Interviewer: The target is a TetR-like C-terminal domain-containing protein from Micromonospora, and the binder is a nanobody, with residues numbered straight along each chain.
Target sequence: TAWRDYARRHPGRYPAAQRVPDPADPEHVAAGRRALDTVYAILRGYGLTGDAAVDAARLFRSAVHGFITLEAAGGFGLPRGIDRSFDQLVAALDTAYRDWRS
Starting nanobody sequence: QVQLQESGGGLVQPGGSLRLSCSASGSFIFLYVMGWYRQALGKQRELVANINFLGSTKYIDSVKGRFTISRDNAKNMVYLQMNSLKPEDTAVYFCNARSPTSGSRPDAYHYWGQGTQVTVSS

Structure prediction before any mutation:
Amino acid sequence: TAWRDYARRHPGRYPAAQRVPDPADPEHVAAGRRALDTVYAILRGYGLTGDAAVDAARLFRSAVHGFITLEAAGGFGLPRGIDRSFDQLVAALDTAYRDWRS
Amino acid sequence: QVQLQESGGGLVQPGGSLRLSCSASGSFIFLYVMGWYRQALGKQRELVANINFLGSTKYIDSVKGRFTISRDNAKNMVYLQMNSLKPEDTAVYFCNARSPTSGSRPDAYHYWGQGTQVTVSS
């Protein structure tokens, strides 16, 4: 409901507005599960399993969700390309997971 | 570093079908908004369809009901199923990736494949 209200107020913001609008929608739930499964599969590729994977997944979710949420709320006002900062976030996660010690 | 490689283009008669594929590589590529753009001779490159990491899609009006975009995040593949093709669909089709942030911004950075030719002709 809140996401539908957001989408109506911001019709030109398709990346943010493309988020599934209804949490009760079975396809939204299934898409979220597939996204989470993909994260764990990637972490296994770094050799991260068990408790280490849980912590690594929490880092991933916190960093990516936080970035996207702050950007959507207008929190990045400095004159730096936001896409460049997102690419750096991804690179930092890659480095962190390659060096991860459980 | 995102790298994209298209395949599946070709020559087809009006009313025919083609399936385009895009192989994507790069750290955490599944987070990116993936898409297909096309450029007809003498025209500007235009969005055809895109799909975000949750599977939400957008299409331009001229292809709705005829084209279907999909993605397979386990294989890092993006597909464009093109049915009921018309001569006006003739163009070079490009696979595209951009971060999930403000894709409508003028300064958004896009990653592009080399393109694959689709020709719809009798």
């Amino acid at each position: 409901t809140a996401w539908r209200d957001y989408a109506r107020r911001h019709p030109g913001r398709y990346p943010a507005a493309q988020r599934v609008p209804d949490p009760a929608d079975p396809e939204h739930v299934a898409a979220g599960r597939r996204a989470l499964d993909t994260v764990y599969a990637i972490l296994r590729g770094y050799g991260l399993t068990g408790d280490a994977a849980v912590d690594a997944a929490r880092l991933f979710r916190s960093a990516v969700h936080g970035f996207i949420t702050l950007e959507a709320a207008g929190g990045f006002g400095l004159p730096r390309g936001i896409d460049r900062s997102f690419d750096q976030l991804v690179a930092a996660l890659d480095t962190a997971y390659r060096d991860w010690r459980s | 570093q995102v790298q994209l490689q298209e395949s599946g283009g070709g020559l087809v008669q009006p009313g025919g079908s083609l399936r385009l594929s895009c192989s994507a590589s790069g750290s955490f590529i599944f987070l990116y908004v993936m898409g297909w753009y096309r450029q007809a001779l003498g025209k500007q490159r235009e969005l055809v369809a895109n799909i975000n990491f949750l599977g939400s899609t957008k299409y331009i009006d001229s292809v709705k009901g005829r084209f279907t975009i999909s993605r397979d995040n386990a294989k890092n593949m993006v597909y464009l199923q093109m049915n009921s093709l018309k001569p006006e669909d003739t163009a070079v089709y490009f696979c595209n990736a951009r971060s999930p942030t403000s894709g409508s911004r003028p300064d958004a950075y896009h990653y592009w494949g080399q393109g694959t030719q689709v020709t719809v002709s009798s």

Designer: Every structure and every effect on binding discussed here is computed from models, and none has been tested in the laboratory.

Interviewer: Take S27G first, in CDR1. What happens when that serine becomes glycine?

Designer: The S27G mutant is predicted to weaken binding. In the parent sequence, the binder's S27 sits against the target's D94, a small polar residue beside an acidic one. Glycine has no side chain to offer there, which may be part of the cost. The model gives no reliable placement for the mutant, so what G27 touches instead can't be read. The parent sequence stays as it is.

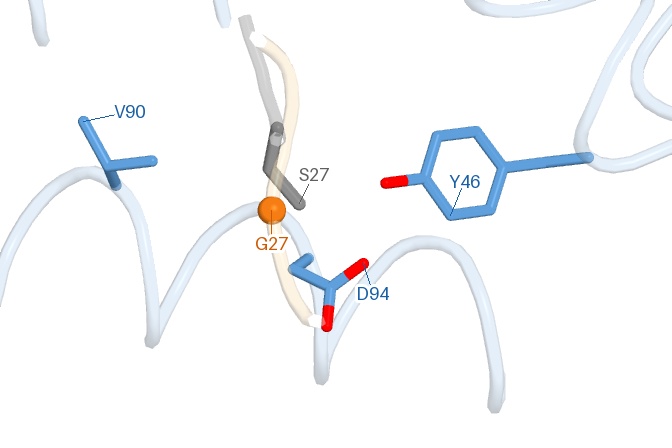
S27G in close-up, with the old side chain in gray, the new one in orange and the target's Y46, V90 and D94 in blue. Throughout, dashed lines are the polar contacts of just the one model drawn; the text goes by what most predictions agree on, which may be fewer bonds.

Interviewer: Now keep S27G and add a second change, K58L in CDR2. How does the pair do?

Designer: Together they are predicted to destabilize the complex. S27 again gives up its place beside the target's D94. K58 has no steady contact with the target in the parent sequence, so replacing its charge with a greasy leucine removes no visible partner. The placement of this mutant is also too uncertain to show new contacts. Since the two changes come together, the loss can't be assigned to either, and neither is kept.

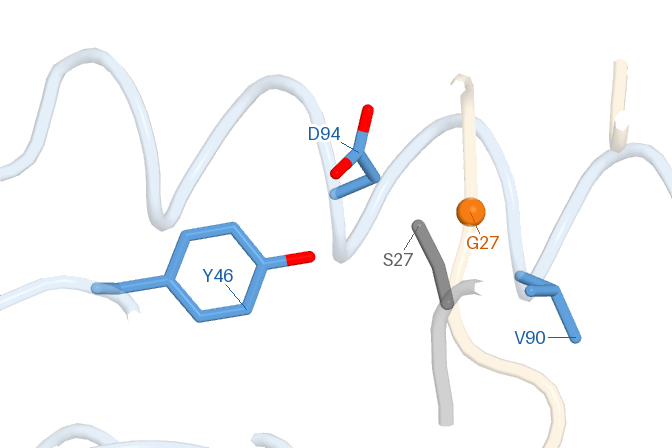
S27G in the mutant that also carries K58L, shown near the target's Y46, V90 and D94.

Interviewer: Moving to CDR3, what about P100T?

Designer: Binding is predicted to weaken with this change. The binder's P100 rests on the target's F86, a greasy aromatic residue. Threonine is more polar than proline, so it is probably a poorer neighbor for that ring. This is only an inference, because the model doesn't settle on a trustworthy position for T100. Proline remains in the parent sequence.

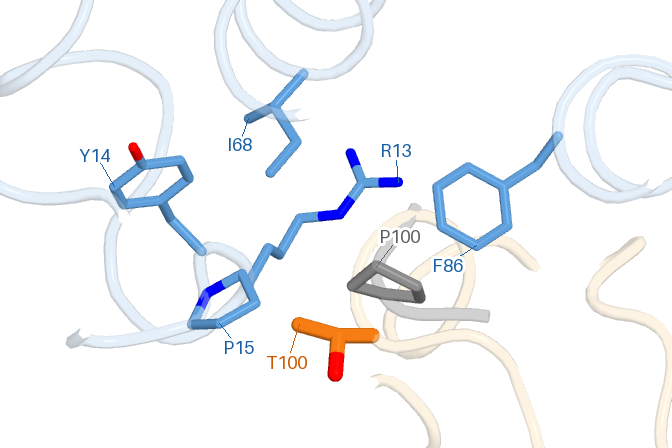
P100T in close-up, with the target's R13, Y14, P15, I68 and F86.

Interviewer: F30 is in CDR1. Suppose it becomes leucine, F30L?

Designer: The F30L mutant is predicted to weaken binding strongly. In the parent sequence, F30 lies against the target's T38, V39, I42 and F60, a mostly greasy patch. Leucine is greasy too, so polarity doesn't account for such a large drop. With no dependable placement for L30, the contacts leave the result unexplained. F30 stays.

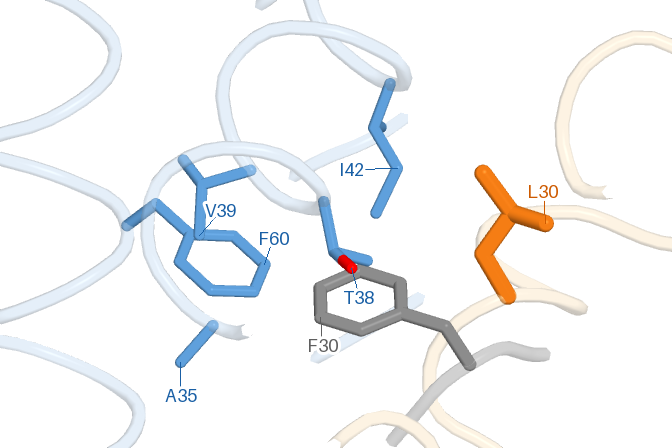
F30L beside the target's A35, T38, V39, I42 and F60.

Interviewer: Next come two changes at once, F28L in CDR1 and T101S in CDR3. Where does that leave the complex?

Designer: Its predicted stability is essentially unchanged. F28 touches the target's I42, F60, V90, L93, D94 and Y97, whereas L28 touches only Y46, V90 and L93. At the other site, T101 packs against F67, I82 and F86 and hydrogen-bonds to D83; S101 instead contacts E71 and hydrogen-bonds to it.

The whole pose shifts as well, bringing the binder's Y32 against V90 and its N73 against T38. Those gains may offset the lost contacts, but the pair can't show what either change does alone. The parent sequence carries on without them.

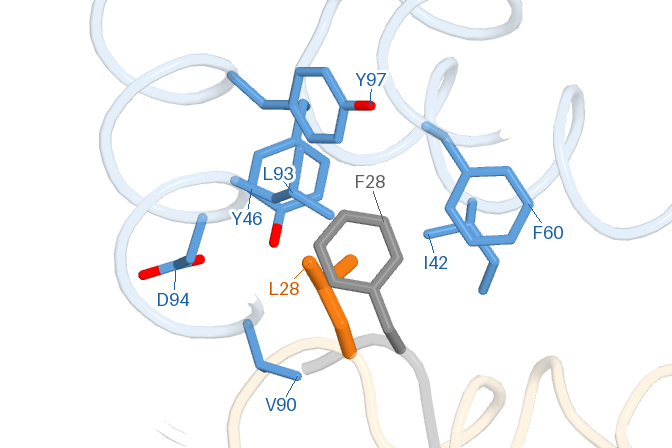
F28L in close-up, with the target's I42, Y46, F60, V90, L93, D94 and Y97.

Interviewer: Back to position 27, this time with a larger side chain: S27L?

Designer: This one is predicted to destabilize the complex severely. The serine's neighbor is the target's D94, which is acidic. Leucine is greasy and can't hydrogen-bond through its side chain, so it is likely a poor match for that charge. The new position of L27 isn't modeled with confidence, so the contacts can't confirm this. S27 is retained.

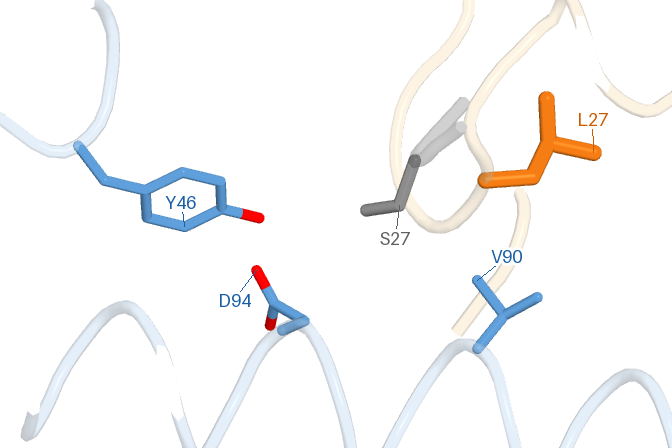
S27L near the target's Y46, V90 and D94.

Interviewer: And P100 again, now as P100F?

Designer: A large loss of binding is predicted. P100 packs against the target's F86, and one might expect another aromatic residue to be welcome there. Phenylalanine is much bulkier than proline, though, and the space may not accommodate it. That remains a guess, as the model offers no firm placement for F100. The parent sequence keeps its proline.

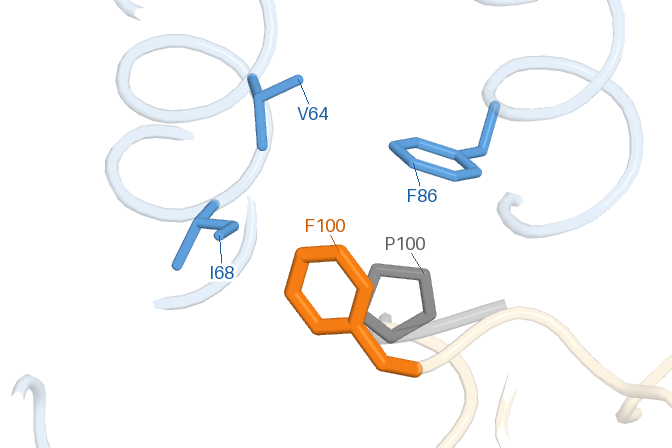
P100F in close-up, with the target's V64, I68 and F86.

Interviewer: Further along CDR3 is R105. What does R105W do?

Designer: The R105W mutant is predicted to bind less well. In the parent sequence, the arginine only grazes the target's I82, so little contact is visibly at stake. The change does swap a positive charge for a large, neutral aromatic group, and the acidic E71 is nearby on the target. Losing that charge may matter, but the mutant's uncertain placement gives no direct support. R105 stays.

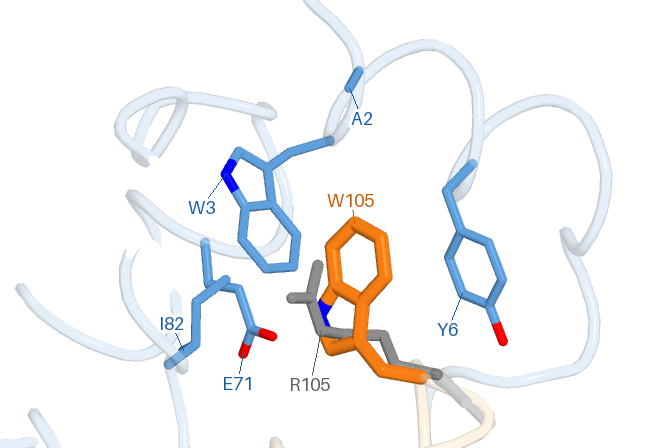
R105W shown with the target's A2, W3, Y6, E71 and I82.

Interviewer: Consider L31I in CDR1 together with G103V in CDR3. What is the result?

Designer: The pair is predicted to weaken binding by a wide margin. The binder's L31 packs against the target's F60 and V64, while G103 has no steady contact with the target. Isoleucine is about as greasy as leucine, so L31I leaves the chemistry much the same, and G103V adds bulk. Neither fact identifies the culprit, because the changes weren't separated and no reliable pose shows the new contacts. Both are dropped.

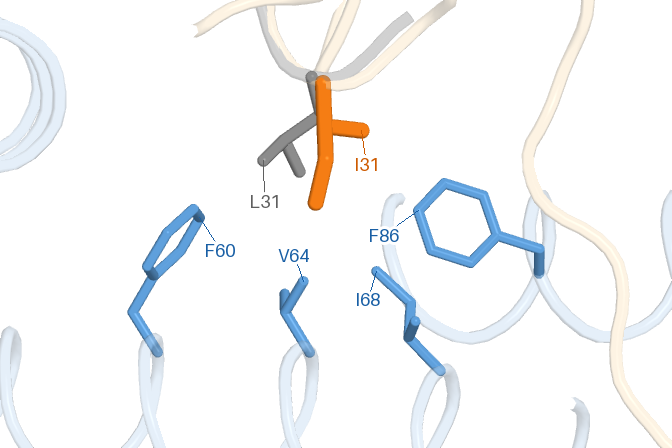
L31I laid onto the earlier design's pose, with the target's F60, V64, I68 and F86.

Interviewer: What about a modest change in CDR2, N52Q?

Designer: Predicted binding stays about level. Neither N52 nor Q52 holds a steady contact with the target, and both side chains are polar and uncharged, so a neutral result is reasonable. The pose does move: the binder's Y109 gains a contact with the target's R84, while Y32 loses its packing on F86. The parent sequence keeps N52.

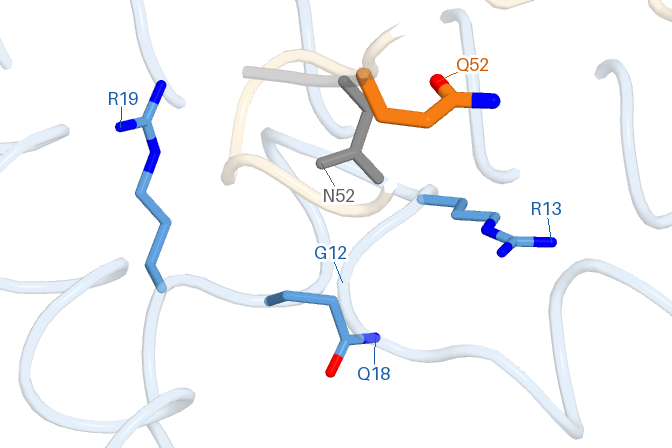
N52Q in close-up, with the target's G12, R13, Q18 and R19.

Interviewer: Position 28 comes up again, now with a larger aromatic residue: F28W?

Designer: F28W is predicted to strengthen binding, and it joins the parent sequence. F28 already touches the target's I42, F60, V90, L93, D94 and Y97. W28 keeps I42, F60, V90 and Y97, gives up L93 and D94, and adds V39, L43 and Y46, including a hydrogen bond to Y46.

Tryptophan combines a broad greasy surface with the ability to hydrogen-bond, which likely suits a pocket that is greasy but contains tyrosines. Elsewhere, the binder's Y109 also comes to rest on R84.

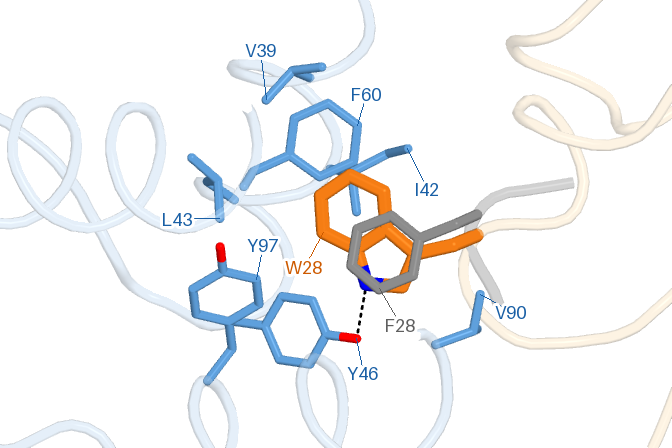
F28W among the target's V39, I42, L43, Y46, F60, V90 and Y97.

Interviewer: With W28 in place, two CDR3 changes are made together: S99Y and Y109R. How do they fare?

Designer: The double mutant is predicted to stabilize the complex, so both changes are carried forward. Before, S99 hydrogen-bonds to the target's D83 and packs on F86. Y99 packs on D83, F86 and D87, and its hydrogen bond goes to D87.

At position 109, the tyrosine's backbone hydrogen-bonds to D83, and its side chain rests on D83 and R84. The arginine keeps that backbone bond, adds a side-chain hydrogen bond to the backbone of D83, and forms a salt bridge with D87. A positive charge facing two acidic residues is a plausible source of the gain, but the contributions of Y99 and R109 aren't separated.

The pose also shifts. W28 gains L93 but loses V39 and I42, S27 leaves D94, and the binder's D107 hydrogen-bonds to the backbone of I82.

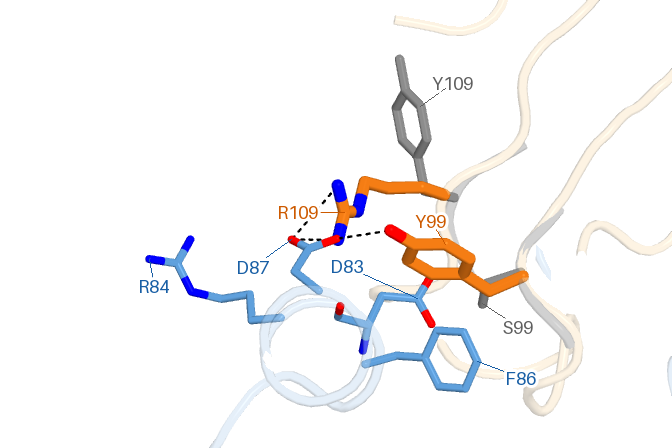
S99Y and Y109R, with the old binder laid onto the new pose beside the target's D83, R84, F86 and D87.

Interviewer: From that new parent sequence, take F30I in CDR1 and F53M in CDR2. What does this pair do?

Designer: Together they are predicted to strengthen binding, and both are kept. The contacts don't make the reason obvious. F30 packs on the target's T38, V39, I42 and F60, but I30 touches only T38. F53 rests on F60 and V64, while M53 keeps just F60.

With the shift in pose, W28 regains I42 and loses V90 and L93. Both new residues are still greasy, which fits the surroundings, but that doesn't explain an improvement. Nor can the gain be credited to one of them.

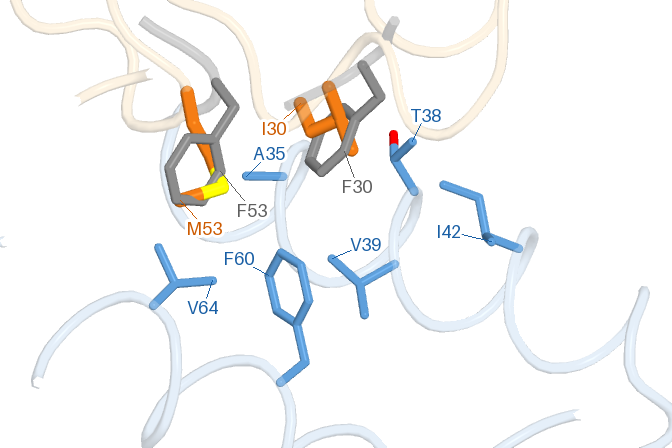
F30I and F53M near the target's A35, T38, V39, I42, F60 and V64.

Interviewer: Now W28L is combined with P100F. What is the effect?

Designer: A severe loss of stability is predicted for the complex. W28 packs on the target's I42, Y46, F60 and Y97 and hydrogen-bonds to Y46; L28 reaches only V90 and L93. P100 sits on I68 and F86, while F100 sits on V64 and I68.

The shifted pose also costs M53 its contact with F60, and T101 its packing on I82 and its hydrogen bond to D83. S27 does gain a hydrogen bond to D94, and I30 gains I42. Losing tryptophan's ring and hydrogen bond probably hurts, but P100F changes at the same time, so the blame can't be divided. The parent sequence keeps W28 and P100.

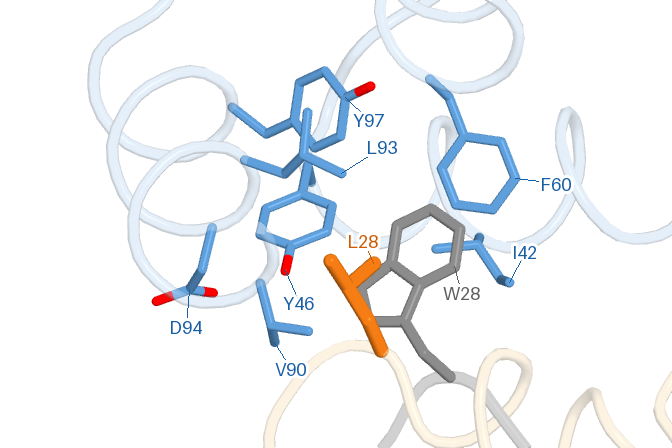
W28L in close-up, with the target's I42, Y46, F60, V90, L93, D94 and Y97.

Interviewer: In CDR2, what does L54Q do?

Designer: L54Q is predicted to weaken binding greatly. L54 itself makes only light contact with the target's A31, G32 and A35, and Q54 still brushes A31 and A35. A polar glutamine may be less at ease than leucine beside those alanines, though such slight contacts hardly explain the size of the loss.

More changes elsewhere. T101 loses I82 and its hydrogen bond to D83, and L31 loses F86. In return, S102 hydrogen-bonds to D83, T101 touches I68, and W28 touches V90. Leucine stays.

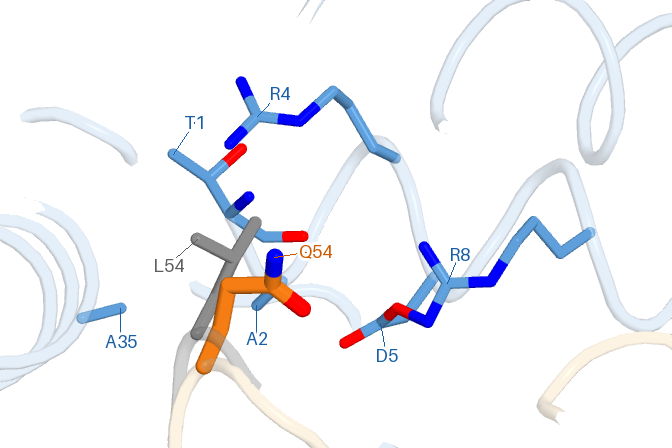
L54Q shown with the target's T1, A2, R4, D5, R8 and A35.

Interviewer: And A108S, in CDR3?

Designer: No meaningful change in binding is predicted. Both A108 and S108 make only a faint contact with the target's D83, although the pose shifts somewhat. Serine is small like alanine, so the swap asks little of the interface. The change isn't adopted.

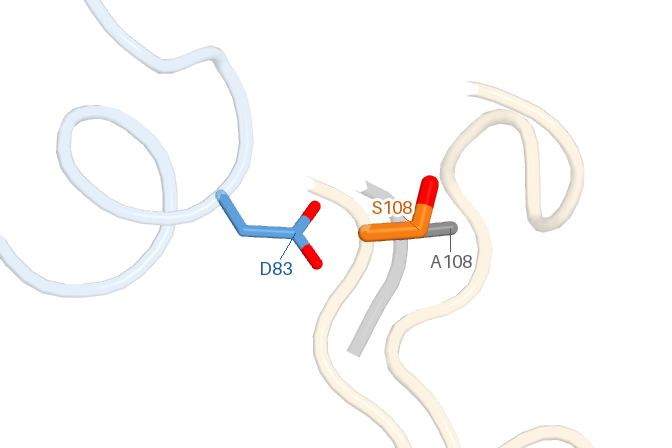
A108S beside the target's D83.

Interviewer: Which sequence stands as the overall best?

Designer: It is the parent sequence carrying F28W, F30I, F53M, S99Y and Y109R. It is predicted to bind much more strongly than the starting nanobody, though whether it binds at all in reality is unknown.
Final nanobody sequence: QVQLQESGGGLVQPGGSLRLSCSASGSWIILYVMGWYRQALGKQRELVANINMLGSTKYIDSVKGRFTISRDNAKNMVYLQMNSLKPEDTAVYFCNARYPTSGSRPDARHYWGQGTQVTVSS

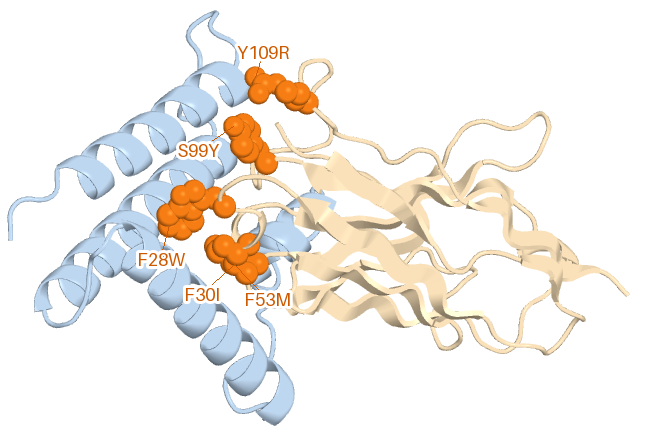
The whole final complex, with the target in pale blue, the binder in pale orange and the side chains that differ from the start as orange spheres.

Interviewer: So what does this target want from a binder?

Designer: The predictions favor two kinds of chemistry. The first is a greasy, largely aromatic surface on CDR1 and CDR2. Position 28 is the clearest case: tryptophan alone improves on phenylalanine, packing among the target's I42, Y46, F60 and Y97 with a hydrogen bond to Y46. Leucine at 31 and methionine at 53 meet F60, and isoleucine at 30 meets T38. The case for I30 and M53 rests on the pair, and F30L does badly on its own, so one greasy residue can't simply stand in for another.

The second is polar and positively charged chemistry on CDR3, facing the target's acidic residues. Y99 and R109 engage D83 and D87, though their benefit is predicted only for the two together. T101 hydrogen-bonds to D83 and packs on F67, I82 and F86. R105 forms a salt bridge with E71 in the final model, and replacing it with tryptophan in the starting design is unfavorable.

Some positions are best left alone. P100 suits the surface around I68 and F86 better than threonine or phenylalanine does. Serine at 27 is preferred to glycine and especially to leucine, even though its contact with D94 isn't always present. L54 should stay greasy despite its light contacts. N52 and A108 tolerate the similar residues tried there, so they offer little to gain from such swaps.

What to avoid, then, is a greasy side chain at 27, extra bulk at 100, a polar replacement at 54, or the loss of positive charge at 105.